The target was a putative lipoprotein from Streptococcus.

Target sequence: MKKNLLYGLLIISSLTLVSCSSTDASKGNISTSKIVKKSAKKMTKGEKMKNSLTHVKVGDFNKGGKDGSSKDEVVKLLGKETSATKNDTVETLMWKTGKVRIDVGFINNKVVSKAITGFLYKRDKVISLDDFDAIKTKTSYEIVTDKYGQPDELATTVMNGSEQTTGVWYSNIKGENDKANMTLNFTDGKLTQKNQIGIK

Starting binder, a nanobody numbered sequentially along its chain: EVQLVESGGGVVQPGGSLRLSCAASGFLIYVFPMAWYRQAAGIERELIASIDPGSDTEYVDSVKGRFTISRDNSENTMYLQMNSLRAEDTGLYYCARRLFSGDRAQYWGQGTLVTVSS

Predicted starting complex, target first:
Amino acid sequence: MKKNLLYGLLIISSLTLVSCSSTDASKGNISTSKIVKKSAKKMTKGEKMKNSLTHVKVGDFNKGGKDGSSKDEVVKLLGKETSATKNDTVETLMWKTGKVRIDVGFINNKVVSKAITGFLYKRDKVISLDDFDAIKTKTSYEIVTDKYGQPDELATTVMNGSEQTTGVWYSNIKGENDKANMTLNFTDGKLTQKNQIGIK
Amino acid sequence: EVQLVESGGGVVQPGGSLRLSCAASGFLIYVFPMAWYRQAAGIERELIASIDPGSDTEYVDSVKGRFTISRDNSENTMYLQMNSLRAEDTGLYYCARRLFSGDRAQYWGQGTLVTVSS
């Protein structure tokens, strides 16, 4: 399932414009300037990198990165990496800007993994243990993000033809301490495993 | 589904060596930060060694120079080589998959017991 586009696209549409109305209550103002108030938010450098990452294709790890983006394509999309390391047959390139960090893994110069972290999203809803318990297997990634917002960390791999996506939420969690988190694993866009630590 | 299975614990004399293994399934071990934790009786689990996706390692002072964390990406397995073992190294040893952003575990193994006795 290719849901990387949804992260970059949906944020903009959900924020589009209605924040501007309070000054004109009951005044009979014919032109409601609030209608035209800035509906589009300029993306931060980290958000631009997140959007660019959605265009990186992850290849099948079990088939040597088949169908994955090349290293040259990734560098064209994300720019020069901050660091690169190689461990065994996997080379990992890392980009960091502020708190945002991207890691892309390569075998035979083909992408086999991508991960992004460092976002602390403001959410409308505090996630509680009851919320976590209510999330059912086979729930789509889109339904979860529509209800609880985007994850603070996201990683994607492809193994044996199936896309594995791991999302982690730790901002705005009702927990014992600041280490509370939930982790949701999706196979081809549908929830297959969930885990939580410290949520109340 | 994500699973972590530790093995290699046992009884060893002070000054001895032991190698722990953590076999991962359901995910590629190189993608996430990984760590070993230790829990002595009556004490909370403590982080003792970590390895990130870029293979940078960190150790707490009490094990530096004696313990080495490593992984084999082709076997999807993480290791802890423990040398010059001391009585205070006795405890349950857990592998964990951690968040990228800090000292937060996502998943734990079941633990493997290490006993260092004279």

All structures and binding effects described here were computed, and none was measured.

## Mutant 1: D103W

Under D103W, the interface was predicted to become neither stronger nor weaker than that of the template, meaning the best design so far, here the starting nanobody. In the binder's CDR3, D103 only grazed target K179. Tryptophan packed against that lysine, and binder Q106 gained a hydrogen bond to target T183, but these additions brought no evident benefit and the substitution was not kept.

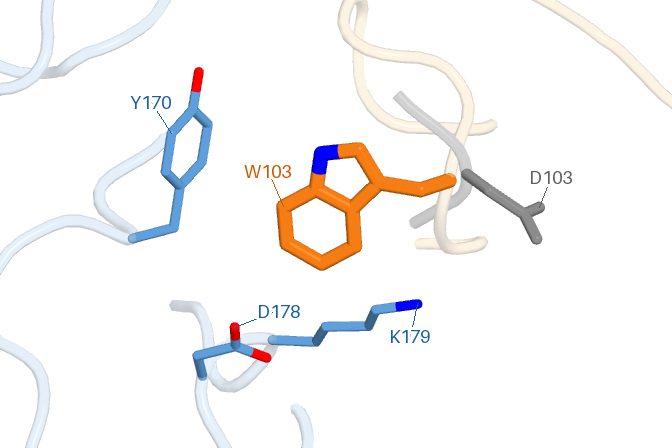
D103W beside target Y170, D178 and K179, with the old side chain gray, the new one orange and target residues blue. Only one of the repeated predictions is pictured each time, with dashes for its possible hydrogen bonds; the text counts only contacts that most of the models share.

## Mutant 2: D103Y

D103Y seemed to leave predicted affinity intact. Where aspartate had brushed target K179, tyrosine found no lasting partner, and binder S101 stopped packing against target Y170. With an acid and two aromatic residues faring alike, this position probably contributed little, and the template kept its aspartate.

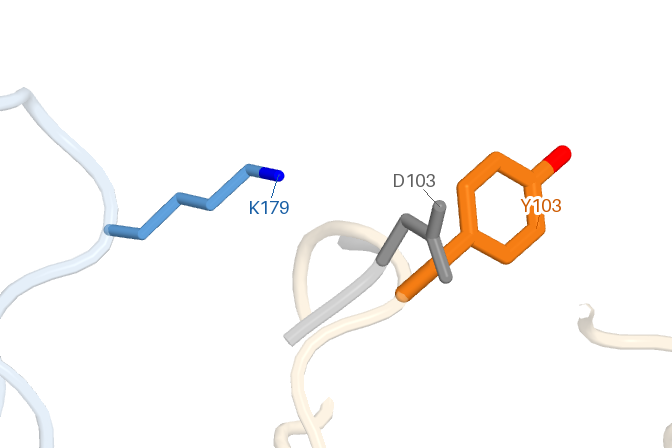
D103Y shown with target K179.

## Mutant 3: S55V

S55V: no change in predicted binding. This CDR2 serine had hydrogen-bonded to target N87. Valine, which has no hydroxyl, rested against target T85 and N87 instead. The backbone hydrogen bond from binder G54 to target T85 disappeared, as did the packing of binder S101 against target Y170. The new packing may have offset those losses, and the template stayed as it was.

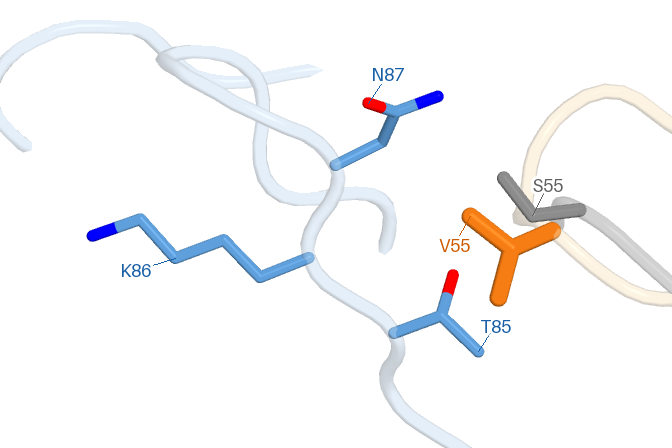
S55V alongside target T85, K86 and N87.

## Mutant 4: R97N

R97N in the binder, when compared with the template, produced looser predicted binding. The CDR3 arginine had only skimmed target T166, T183 and N185, and asparagine held no steady contact. The whole binder shifted, however, losing the hydrogen bonds from its G54 backbone to target T85 and from its S55 to target N87. Binder D72 also moved away from the like charge of target D88. R97, which was retained, may have helped position the binder despite touching so little.

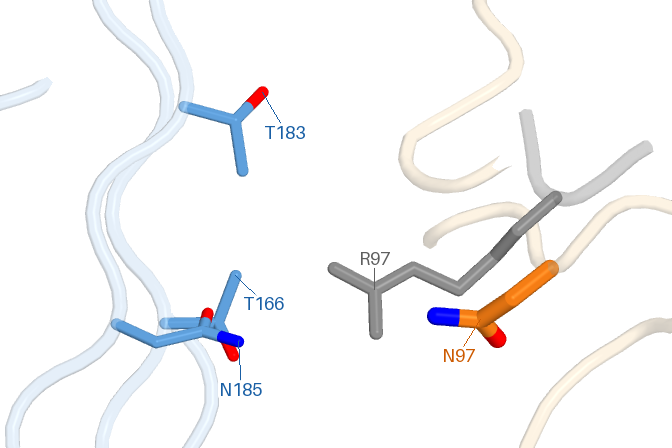
R97N near target T166, T183 and N185.

## Mutant 5: Y30F

Under Y30F, the modelled interface became stronger. In CDR1, tyrosine had lain against target F61, V90 and S113. Phenylalanine kept the first two and exchanged S113 for V112. Binder N73 also gained packing against target V90, and binder Q106 a hydrogen bond to target T183. Removing the hydroxyl plausibly let the ring settle better among nonpolar side chains. This mutant became the template.

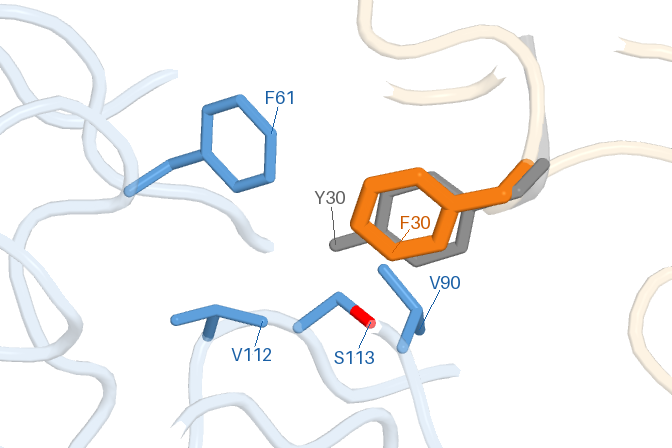
Y30F among target F61, V90, V112 and S113.

## Mutant 6: F32N

F32N appeared to preserve computed affinity. The CDR1 ring had covered target A155 and T166, whereas the smaller, polar asparagine had no stable partner. Binder L28 and V31 lost contact with target T157, and binder F30 with target V112. New contacts from CDR3 may have compensated: R97 hydrogen-bonded to target T166, F100 met target D103, and R104 met target Y170. The template kept F32.

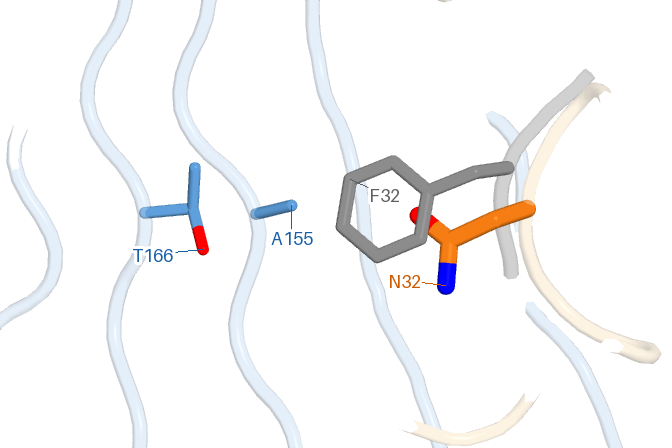
F32N opposite target A155 and T166.

## Mutant 7: Y107E

Y107E: no expected change in binding. At the end of CDR3, tyrosine had packed against target T183, Q193 and N195 and hydrogen-bonded to N185. Glutamate gave up the packing but hydrogen-bonded to both asparagines, whose amides are good donors for a carboxylate. Among other adjustments, binder R97 bonded to target N185, while the backbone of binder P53 and G54 lost its bonds to target T92 and T85. The exchange was apparently even, and Y107 stayed.

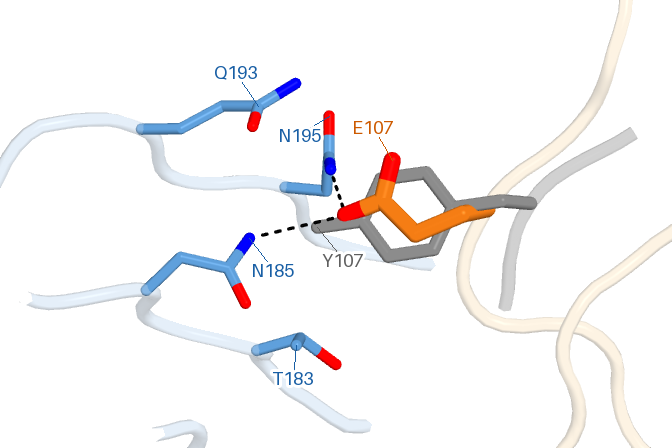
Y107E with target T183, N185, Q193 and N195.

## Mutant 8: R104K

Compared with the template, R104K in the binder produced equivalent modelled binding. The CDR3 arginine had hydrogen-bonded to the backbone of target D178 and leaned on K179. Lysine kept the positive charge but lay against target I197, while binder D103 formed a salt bridge with target K179. Neither arrangement seemed preferable, and the substitution was not carried forward.

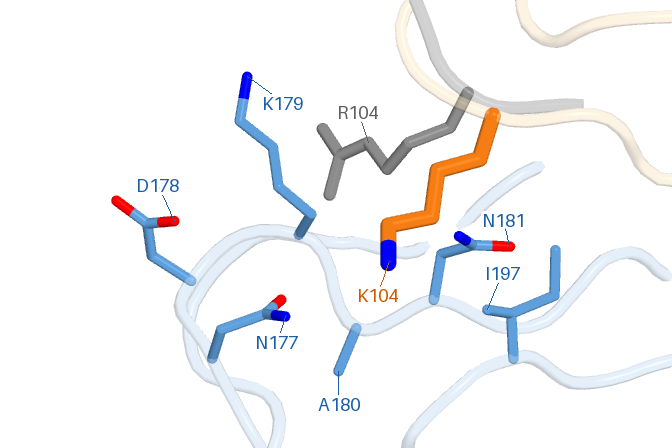
R104K near target D178, K179, N181 and I197.

## Mutant 9: S55I

Under S55I, the predicted interface neither strengthened nor weakened. Serine had both touched and hydrogen-bonded to target N87, whereas isoleucine packed against T85 and N87 without that bond. Binder P53 and G54 lost their backbone bonds to target T92 and T85, and binder R104 gained contact with target Y170. As with valine, a branched hydrophobic residue seemed merely to trade hydrogen bonding for packing. S55 remained.

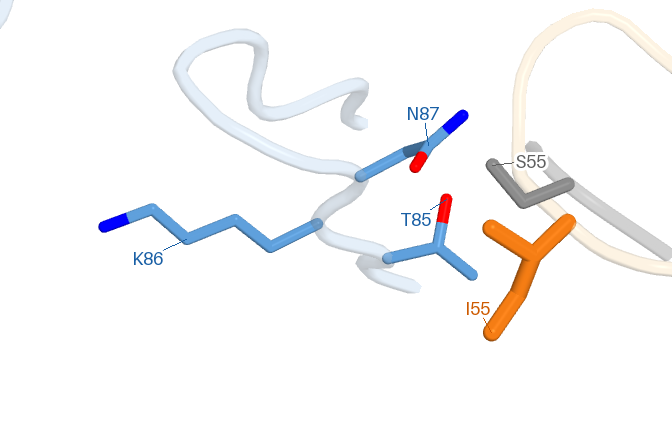
S55I next to target T85, K86 and N87.

## Mutant 10: F100E

F100E seemed to diminish predicted affinity. In CDR3, phenylalanine had packed against target A115, T117, E153 and A155, with its backbone hydrogen-bonded to E153. Of these partners glutamate kept only T117. It formed a salt bridge with target R101, but also sat close to the negative charge of target D103. Lost packing, the missing backbone bond and repulsion probably outweighed the gains, which included a salt bridge from the binder's own D103 to target K179. The template was unchanged.

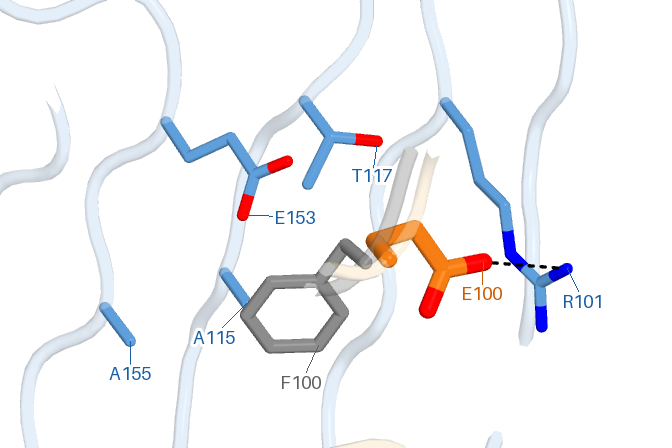
F100E among target R101, A115, T117, E153 and A155.

## Mutant 11: G54L

G54L: a better binder, by prediction. Lacking a side chain, this CDR2 glycine had offered only a backbone hydrogen bond to target T85. Leucine replaced that bond with packing against target T85, T92 and M94, while binder V31 lost contact with target T157. Threonine methyl groups and a methionine make a fairly nonpolar surface, and covering it probably accounted for the gain. G54L joined Y30F in the template.

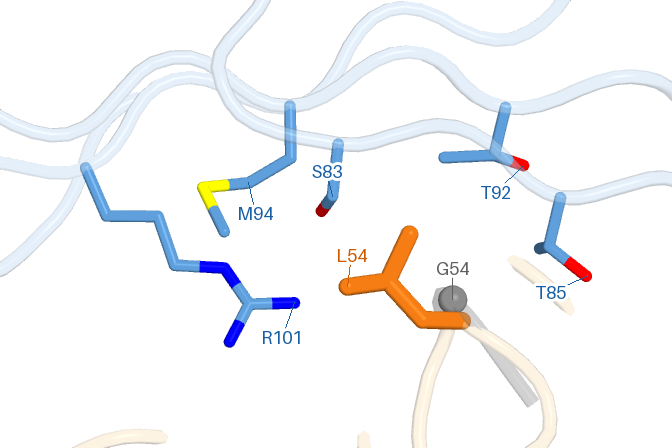
G54L with target S83, T85, T92, M94 and R101.

## Mutant 12: F100L

F100L in the binder produced tighter computed binding than the template. In the model with L54 present, phenylalanine touched only target T117 and E153. Leucine also reached target A115 and made the backbone hydrogen bond to E153, both seen with phenylalanine in earlier templates. Binder R104 gained a bond to the backbone of target K179. A smaller side chain that was still hydrophobic may have seated the loop more comfortably. F100L was carried forward.

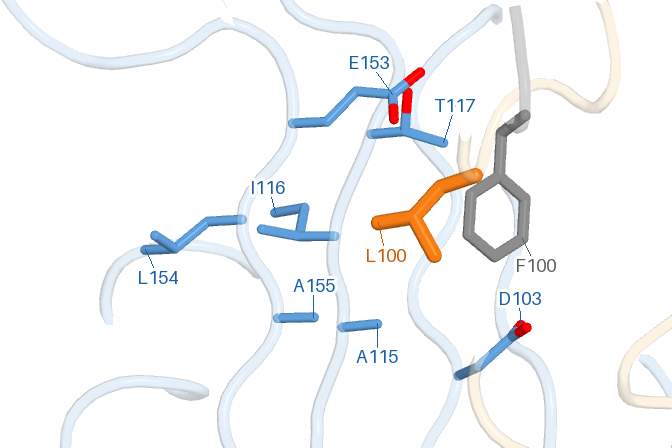
F100L beside target A115, T117, E153 and A155.

## Mutant 13: Q106S

Under Q106S, the interface was expected to be about as strong as before. Serine lost the hydrogen bond that the longer CDR3 glutamine made to target T183, but kept the backbone bond to N195. Binder L99 gained contact with target E153, and binder R104 with target Y170 and the D178 backbone. The glutamine side chain thus looked dispensable, although the template retained it.

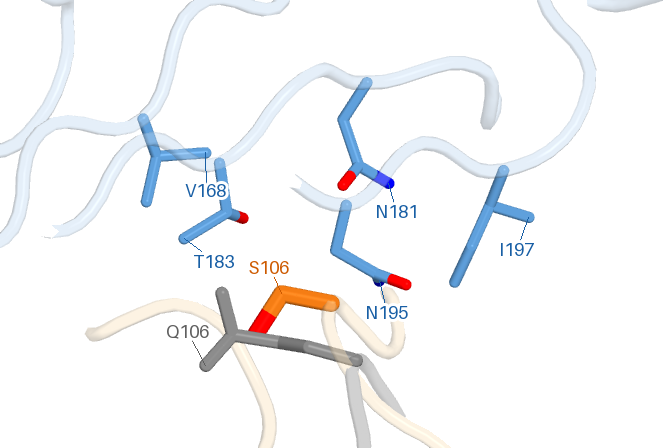
Q106S near target V168, N181, T183, N195 and I197.

## Mutant 14: R104Q

R104Q seemed to leave modelled affinity where it was. Arginine had packed against target K179 and hydrogen-bonded to its backbone. Glutamine kept the bond without the packing. Since a neutral amide served about equally well, positive charge was probably unnecessary here. The template did not change.

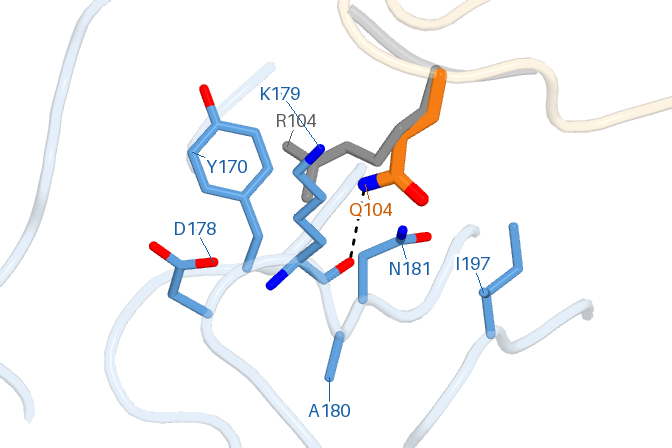
R104Q alongside target Y170, D178, K179 and I197.

## Mutant 15: L28V

L28V: a worse binder in the predictions. Both leucine and valine at this CDR1 position touched target F61, T157 and M159, so the contacts alone did not explain the result. Valine is shorter and branches nearer the backbone, and it may have filled this largely hydrophobic site less snugly. L28 was kept.

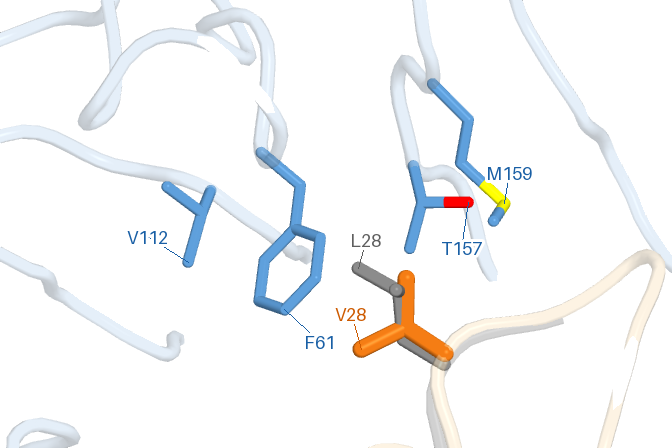
L28V among target F61, V112, T157 and M159.

## Mutant 16: L100N

Set against the template, L100N in the binder gave looser predicted binding. Asparagine still touched target T117, but lost leucine's packing against A115 and E153 and the backbone bond to E153. Binder R104 lost its bond to the target K179 backbone, although it gained contact with target I197, as did binder S101 with target Y170. Asparagine is roughly leucine's shape but polar, so this result, like that for glutamate, suggested a need for a hydrophobic side chain. L100 stayed.

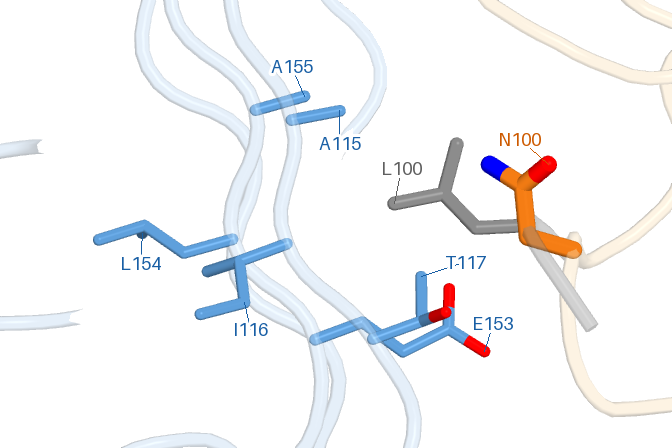
L100N with target A115, T117, E153 and A155.

## Mutant 17: L99R

Under L99R, the computed interface became neither stronger nor weaker. The CDR3 leucine had rested on target V168. Arginine lay against target E153 and Y170 instead, with no salt bridge seen, and binder S101 lost its side-chain hydrogen bond to E153. The new contacts seemed only to replace the old, and the template kept L99.

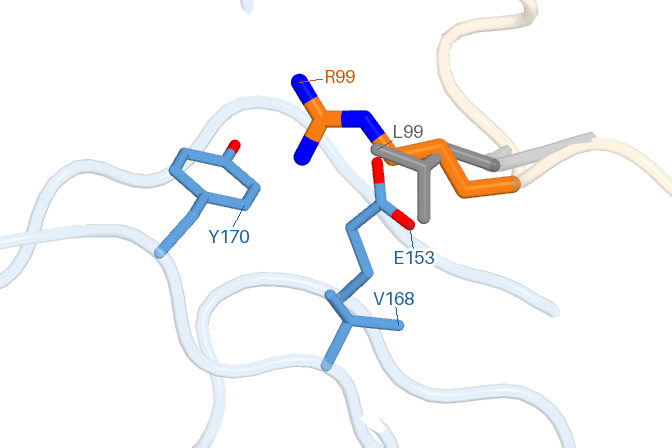
L99R near target E153, V168 and Y170.

## Mutant 18: Y107S

Y107S appeared to leave predicted affinity intact. Tyrosine's packing against target T183, Q193 and N195 and its hydrogen bond to N185 gave way to a faint touch on N195. The contacts did not explain why this cost so little, but together with Y107E the result suggested that the ring was not essential. The substitution was not adopted.

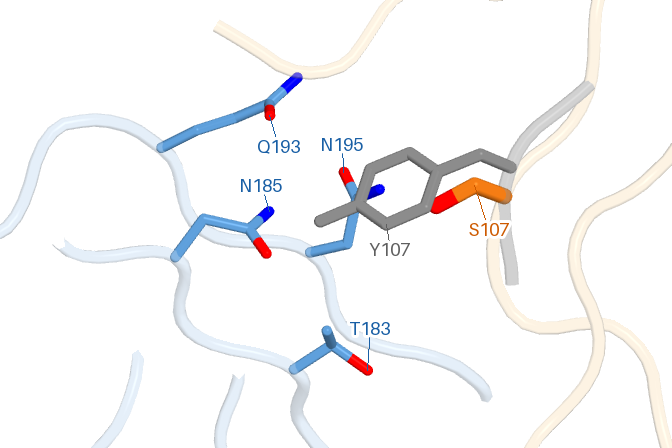
Y107S opposite target T183, N185, Q193 and N195.

## What the predictions favored

The best design in the series was mutant 12, carrying Y30F, G54L and F100L. It ranked far above the starting nanobody in predicted binding, and its interface was modelled with confidence.

Final sequence: EVQLVESGGGVVQPGGSLRLSCAASGFLIFVFPMAWYRQAAGIERELIASIDPLSDTEYVDSVKGRFTISRDNSENTMYLQMNSLRAEDTGLYYCARRLLSGDRAQYWGQGTLVTVSS

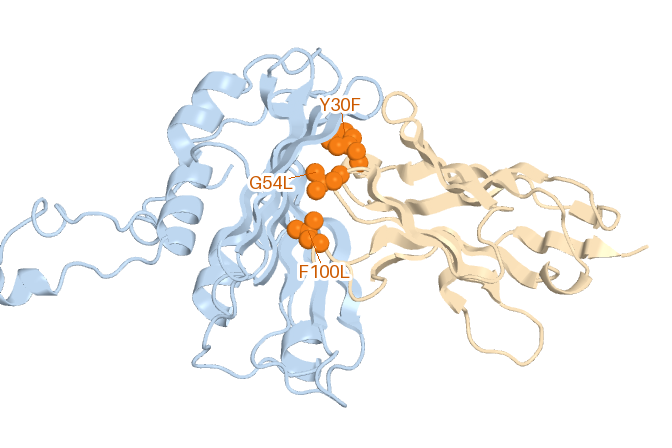
The whole final complex, with the target pale blue, the binder pale orange and the side chains from Y30F, G54L and F100L as orange spheres.

The predictions favored hydrophobic side chains of the right size at four binder positions, laid against a target surface made mostly of strands. In CDR1, position 28 preferred leucine to valine against target F61, T157 and M159, and position 30 preferred phenylalanine to tyrosine against target F61, V90 and V112. In CDR2, position 54 did better with leucine covering target T85, T92 and M94 than with glycine. In CDR3, position 100 did best with leucine against target A115, T117 and E153, its backbone bonded to E153. Arginine was also favored at binder position 97, perhaps for maintaining the pose.

Binder positions 32, 55, 99, 103, 104, 106 and 107 tolerated the single substitutions tried, whether contacts were added or removed. The changes to avoid, according to the predictions, were shortening L28 to valine, replacing R97 with asparagine, and placing a polar or acidic residue at position 100, even one able to form a salt bridge.